# Minibinder design against a Bacteroidota nuclear pore complex subunit

Target, a nuclear pore complex subunit from Bacteroidota (possibly a single domain): MKDFVLEKTVKTPYVNCDSKSGVIKIIGRSIPENPEEFYLSIFDWIDKYFENPQKETTVNVQLEYINSGSSKFIMELFQRLQDYHDKGFLSKINWYYEEDDEAVLELGKHYQSMINIPFKLIEIY

Starting minibinder: NLLRKLEKLRKILPLLATIKSNEKRYGRRVERAREAGDAEFAEFDADDNFDEERPDEHLSEFFQWFVRKNIQ

All structures and outcomes described here were predicted by computation, and none was measured in an experiment.

Trial 1. P14→A/F44→K was made in the starting design, the first parent (the best design so far). Binder P14, in helix 1, grazed target H110, while loop residue F44 packed against target V10, K11 and I31. The pair was predicted to be neutral and was not kept. A14 still grazed target H110, and K44 only brushed target V10 and R29. The lost aromatic packing may matter little, or other changes may have offset it.

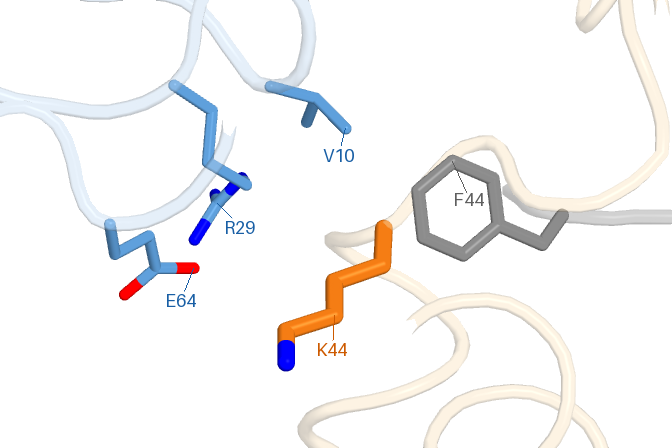
F44→K with target V10, R29 and E64, the old binder laid onto the new pose; the old side chain is gray, the new one orange and target residues blue. These views use one predicted model apiece and draw its polar contacts as dashes; the text follows the consensus of the predictions, so the two can differ.

Trial 2. E40→Q removed the charge from a binder loop residue that formed salt bridges with target K8 and R29 and also packed on the latter. The variant ranked level with the parent, which was retained. Q40 hydrogen-bonded to target R29, so a neutral polar group appears sufficient here.

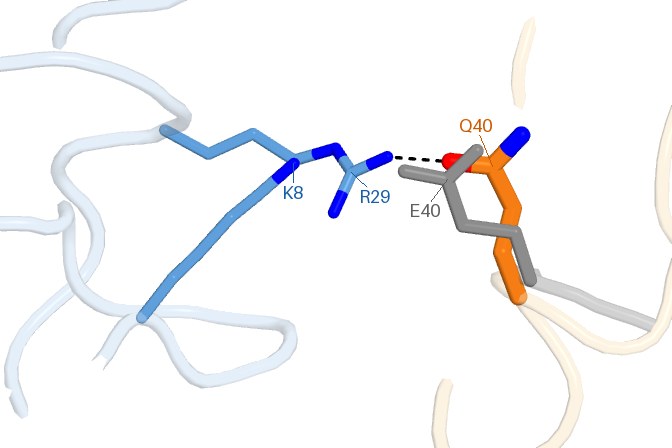
E40→Q with target K8 and R29.

Trial 3. K24→R/Y26→R changed helix 1. Binder K24 had no stable target contact, whereas Y26 packed against target R29, E64 and Y65 and hydrogen-bonded to E64. The variant was predicted to bind more weakly and was discarded. R24 made no stable contact either, and R26 barely reached target Y65. Binder N22 also lost its contacts with target A103, and binder R29 its salt bridge to target E64. Replacing a well-packed ring with a positive charge near a target arginine is the likelier cause, though neither mutation was tested alone.

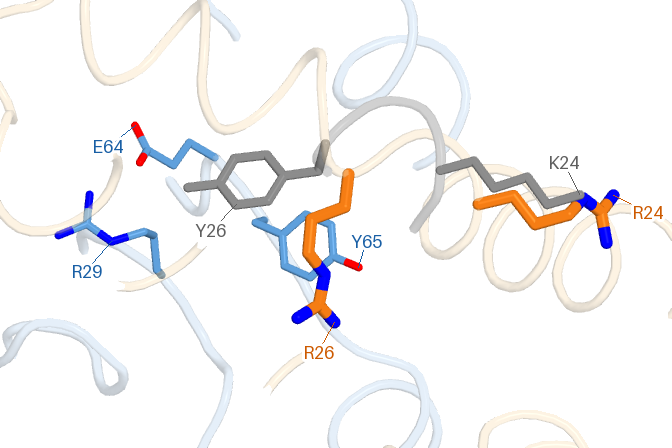
Y26→R and K24→R with target R29, E64 and Y65.

Trial 4. F50→W/E52→N altered binder F50, which lay against target I31 and Y65 from helix 2, and E52, which skimmed target E33, N67 and G69 from helix 3. Predicted affinity was essentially unchanged, and the parent stayed. W50 packed on target Y65 but not I31, and N52 just touched target N67. Preserving the contact between aromatic rings may have been enough.

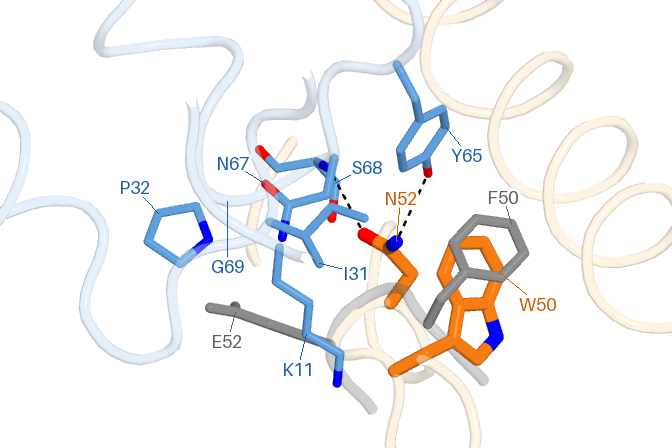
E52→N and F50→W with target K11, I31, P32, Y65, N67, S68 and G69.

Trial 5. I12→E/N70→S replaced binder I12, packed against target M114 from helix 1, and N70, hydrogen-bonded to target Q79 from helix 3. The pair was predicted to be strongly deleterious and was dropped. The variant could not be placed reliably on the target, so its contacts are unknown. A carboxylate beside methionine is plausibly unfavorable, but the shorter serine may also have contributed.

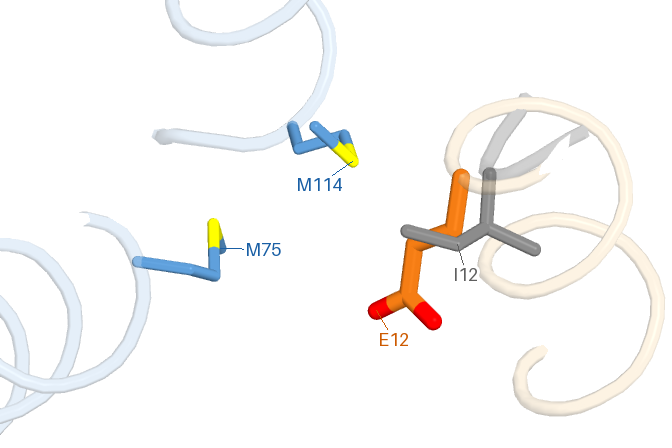
I12→E with target M75 and M114.

Trial 6. K69→R changed a binder residue in helix 3 that had no lasting contact with the target. The design ranked about the same and did not replace the parent. R69 packed on and hydrogen-bonded to target Q79 and formed a salt bridge with target D83. Elsewhere, binder D48 paired with target K11. Such polar contacts may gain little because they replace interactions with water.

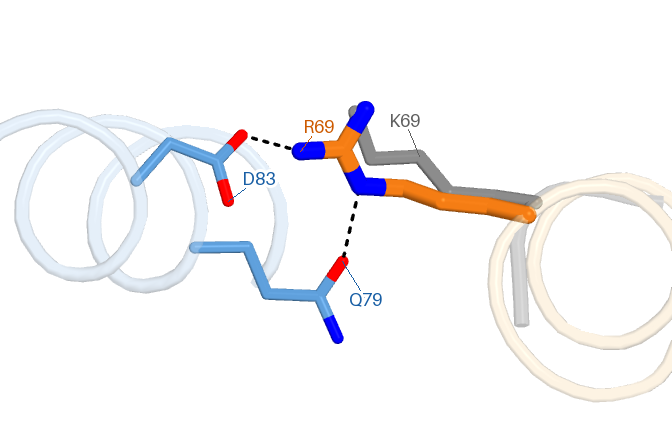
K69→R with target Q79 and D83.

Trial 7. F44→W/W65→N changed two aromatic residues. Binder F44 rested on target V10, K11 and I31, and W65, in helix 3, lay across target K72, M75 and E76 and hydrogen-bonded to E76. These mutations were expected to reduce affinity sharply and were not adopted. W44 still packed on target V10 and I31, but N65 only grazed target K72. Since position 44 had tolerated lysine in trial 1, suspicion falls on the loss of the broad indole surface at position 65, although the pairing leaves this unproven.

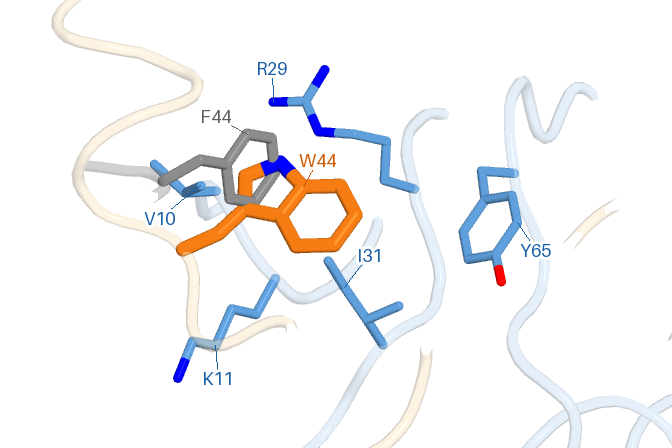
F44→W with target V10, K11, R29, I31 and Y65.

Trial 8. P14→A/D48→E combined a change at binder P14, in light contact with target H110, with a longer side chain at D48, a helix 2 residue with no stable target contact. The variant was predicted to bind more tightly and became the parent. E48 formed a salt bridge with target K11, and A14 still only grazed target H110. Binder L15 took over from I12 in packing on target M114, and binder R25 settled against target A103. Glutamate's extra reach may have helped, as may removing a proline from a helix. Neither can be credited separately, since P14→A had also appeared in the neutral pair of trial 1.

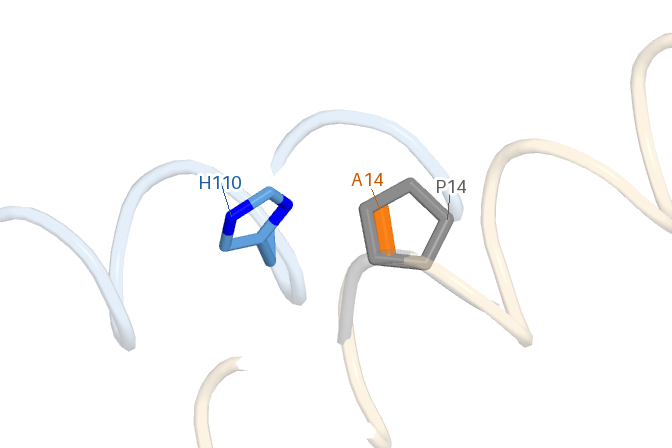
P14→A with target H110.

Trial 9. D56→H/F62→E changed helix 3, where binder D56 had no steady target contact and F62 packed against target S71, K72 and M75. This design ranked lower, so the parent was kept. H56 found no partner, and E62 packed only on target S68, forming no salt bridge with target K72. Binder H58 lost its packing on target S68 and G69. The site probably prefers a ring that covers the methionine and the lysine's hydrocarbon stem, though an effect of H56 cannot be excluded.

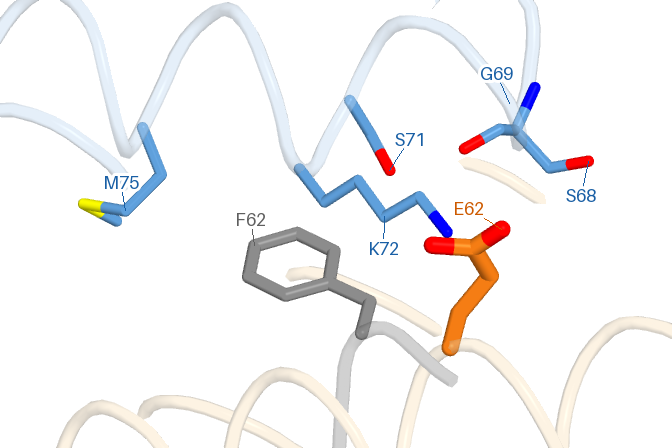
F62→E with target S68, G69, S71, K72 and M75.

Trial 10. R25→E reversed the charge of a binder residue in helix 1 that packed on target A103. The mutation was predicted to be neutral and was not carried forward. E25 had no stable target contact, and binder T18 no longer packed on target E106. These contacts seem to contribute little.

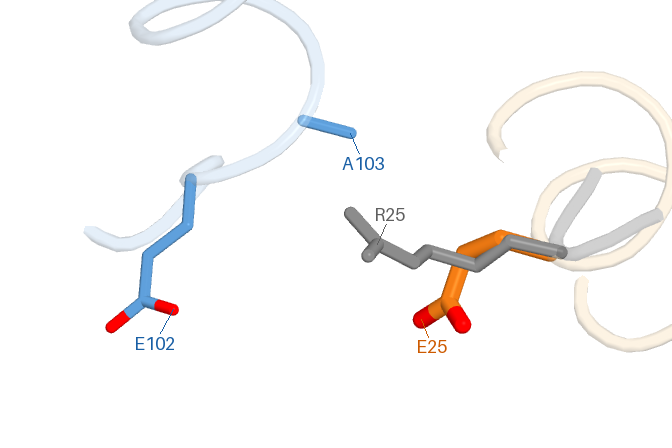
R25→E with target E102 and A103.

Trial 11. I12→L/L15→K changed helix 1, where binder I12 now barely met target M114 and L15 packed against target H110, Y111 and M114. Binding was predicted to be much weaker, and the variant was discarded. No trustworthy pose emerged. As isoleucine to leucine is conservative, the likelier problem is a lysine charge on the aromatic and methionine surface that L15 had covered.

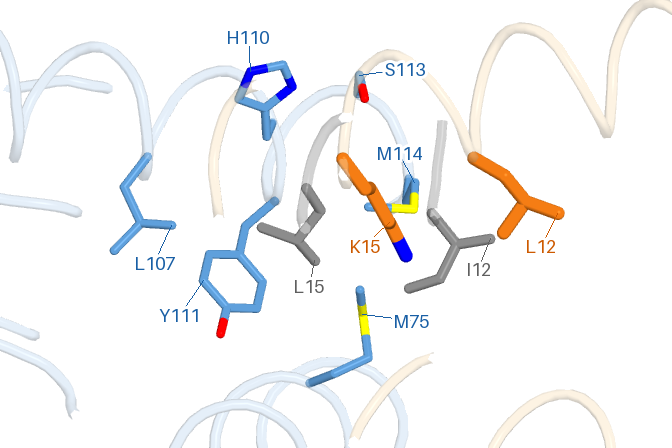
L15→K and I12→L with target M75, L107, H110, Y111, S113 and M114, the variant laid onto the earlier design's pose.

Trial 12. F44→M/E48→K replaced binder F44, packed on target V10, K11 and I31, and E48, salt-bridged to target K11. The variant ranked alongside the parent, which remained in place. M44 packed only on target V10, and K48 had no steady contact. Position 44 again looked permissive. The tolerated charge reversal also casts doubt on the E48 salt bridge as the explanation for trial 8.

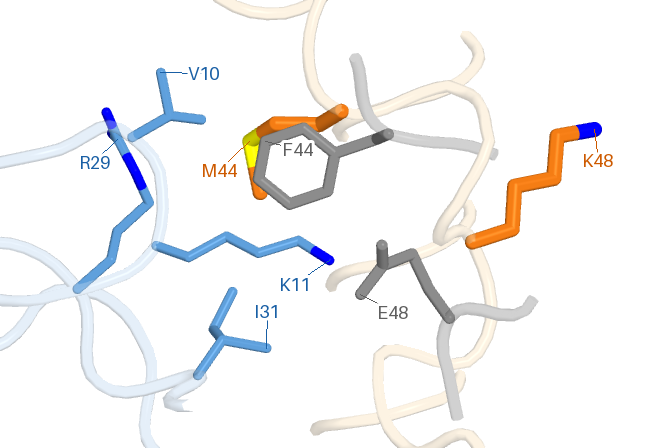
F44→M and E48→K with target V10, K11, R29 and I31.

Trial 13. L15→N/N22→D altered helix 1. Binder L15 sat against target H110, Y111 and M114, while N22 packed on target A103 and hydrogen-bonded to its backbone. The pair was expected to reduce affinity greatly and was not kept. The complex could not be modelled with confidence. Together with trial 11, this suggests that position 15 needs a hydrophobic side chain. However, aspartate also lacks asparagine's side-chain hydrogen-bond donor, so either mutation could be responsible.

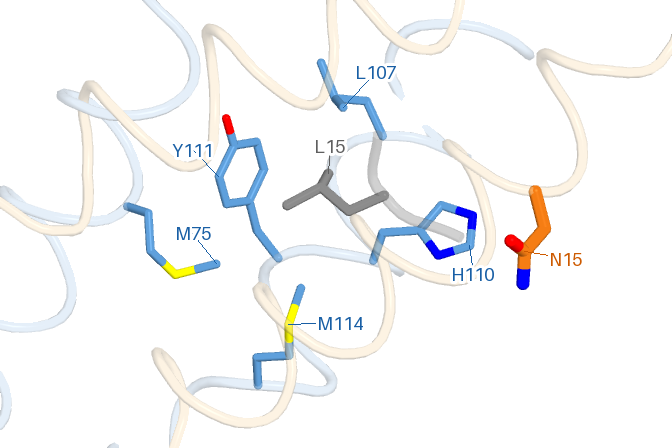
L15→N with target M75, L107, H110, Y111 and M114, the variant laid onto the earlier design's pose.

Trial 14. I19→F enlarged a binder side chain in helix 1 that packed on target S68 and S71. No appreciable change in affinity was predicted, and the parent was retained. F19 kept the contact with target S71 and reached target I66, N67, L107 and Y111, while binder Y26 lost its packing on target E64. The site apparently has room for a ring, but the wider contact brought no net gain.

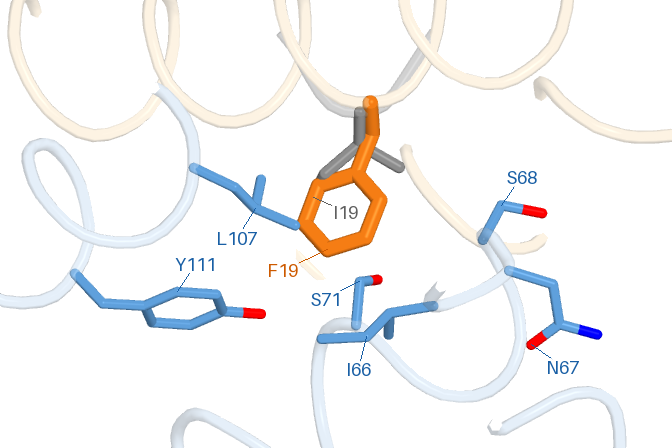
I19→F with target I66, N67, S68, S71, L107 and Y111.

Trial 15. I19→T put a smaller, more polar side chain at the same binder position, where isoleucine lay against target S68 and S71. The design ranked far lower and was dropped. It had no reliable pose on the target. With isoleucine and phenylalanine both accepted, the position appears to need nonpolar bulk despite its serine neighbors, perhaps to fill the space bordered by target L107 and Y111.

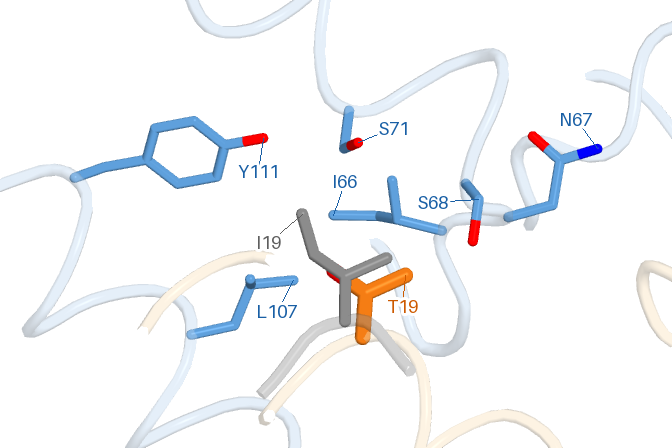
I19→T with target I66, N67, S68, S71, L107 and Y111.

Trial 16. Y26→W/L59→F enlarged binder Y26, which hydrogen-bonded to target R29 and E64 and packed on target E64 and Y65, and L59, a helix 3 residue against target S68. The combination was predicted to be neutral, leaving the parent unchanged. W26 packed on target R29, I31, E64 and Y65 without those hydrogen bonds, and F59 still met target S68. Read with trial 3, this suggests that a ring at position 26 matters more than the tyrosine hydroxyl.

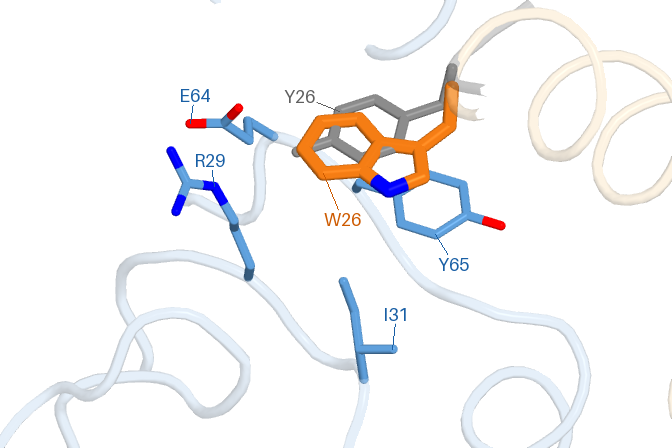
Y26→W with target R29, I31, E64 and Y65.

Trial 17. S21→E added a charge in helix 1, at a binder position with no stable target contact. The ranking hardly moved, and the mutation was not adopted. E21 also stayed clear of the target, which probably explains the lack of effect.

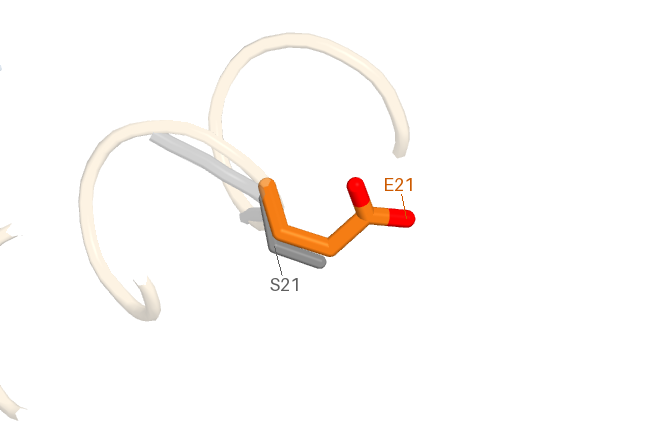
S21→E, with no target residue close enough to be drawn.

Trial 18. P55→S replaced a binder proline in helix 3 that made no steady contact with the target. The mutation was expected to enhance affinity, and the variant became the parent. S55 hydrogen-bonded to target S68. Binder E23 gained hydrogen bonds to target Y65 and the backbone of target S68, and also packed on that tyrosine, while binder T18, R25 and Y26 each lost some packing. The serine itself earns the credit, but it may act through its hydroxyl, through a less constrained backbone, or both.

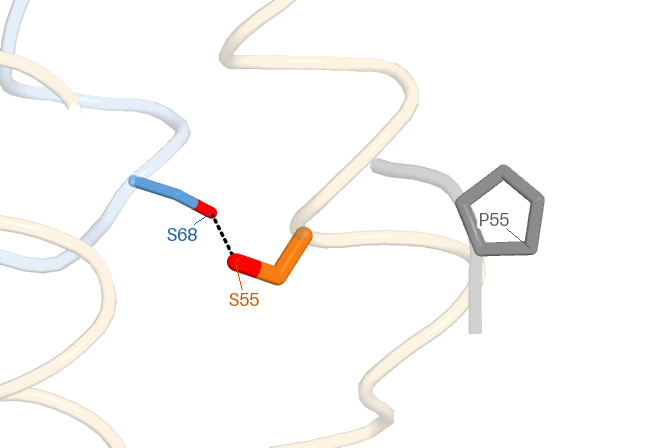
P55→S with target S68, the old binder laid onto the new pose.

Trial 19. F41→T changed a binder loop residue that packed against target R29. It was predicted to be deleterious, and the parent was kept. T41 had no stable target contact. Binder Y26 also lost its hydrogen bond to target R29, and binder E23 its contacts with target Y65. The phenyl ring probably offers the arginine a flat surface that threonine cannot, and may help position the neighboring contacts.

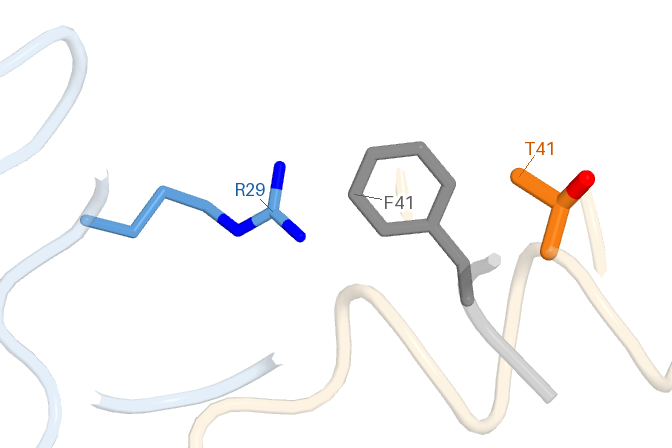
F41→T with target R29.

The best design overall came from trial 18 and carried P14→A/D48→E/P55→S. It ranked higher than the starting design, and its interface was predicted with confidence.

Final sequence: NLLRKLEKLRKILALLATIKSNEKRYGRRVERAREAGDAEFAEFDADENFDEERSDEHLSEFFQWFVRKNIQ

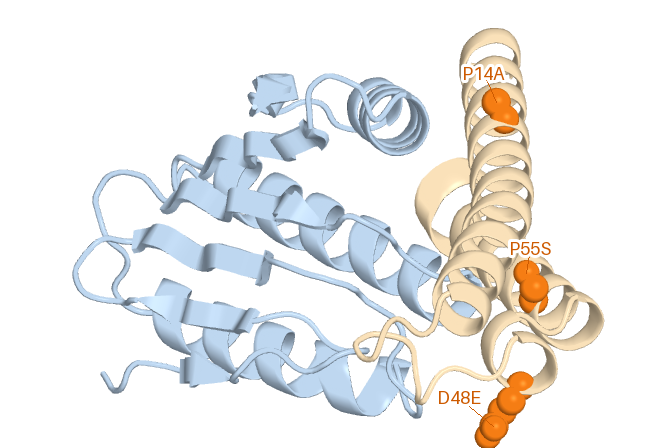
The whole final complex, with the target in pale blue, the binder in pale orange and the side chains that differ from the start as orange spheres.

The predictions favor a binder that covers the target's helical surface with large nonpolar side chains. In helix 1, this means leucine at position 15 against target H110, Y111 and M114, and isoleucine or phenylalanine at 19 beside target S71. In helix 3, it means aromatic residues at 62 and 65 over target K72 and M75. On the target's loops, the predictions favor phenylalanine at binder position 41 against target R29, and tyrosine or tryptophan at 26 against target Y65. They also favor serine over proline at 55, within hydrogen-bonding reach of target S68. The evidence is most direct for positions 19, 41 and 55, which were mutated alone.

Small polar or charged replacements at these packing positions are best avoided, and an acid at binder position 12 is also suspect. Binder positions 21, 25, 40, 44, 48 and 69 looked tolerant, and gaining or losing a salt bridge was a poor guide to predicted affinity. The modelled target mainly rewards intact hydrophobic and aromatic packing, supported by hydrogen bonds around its S68.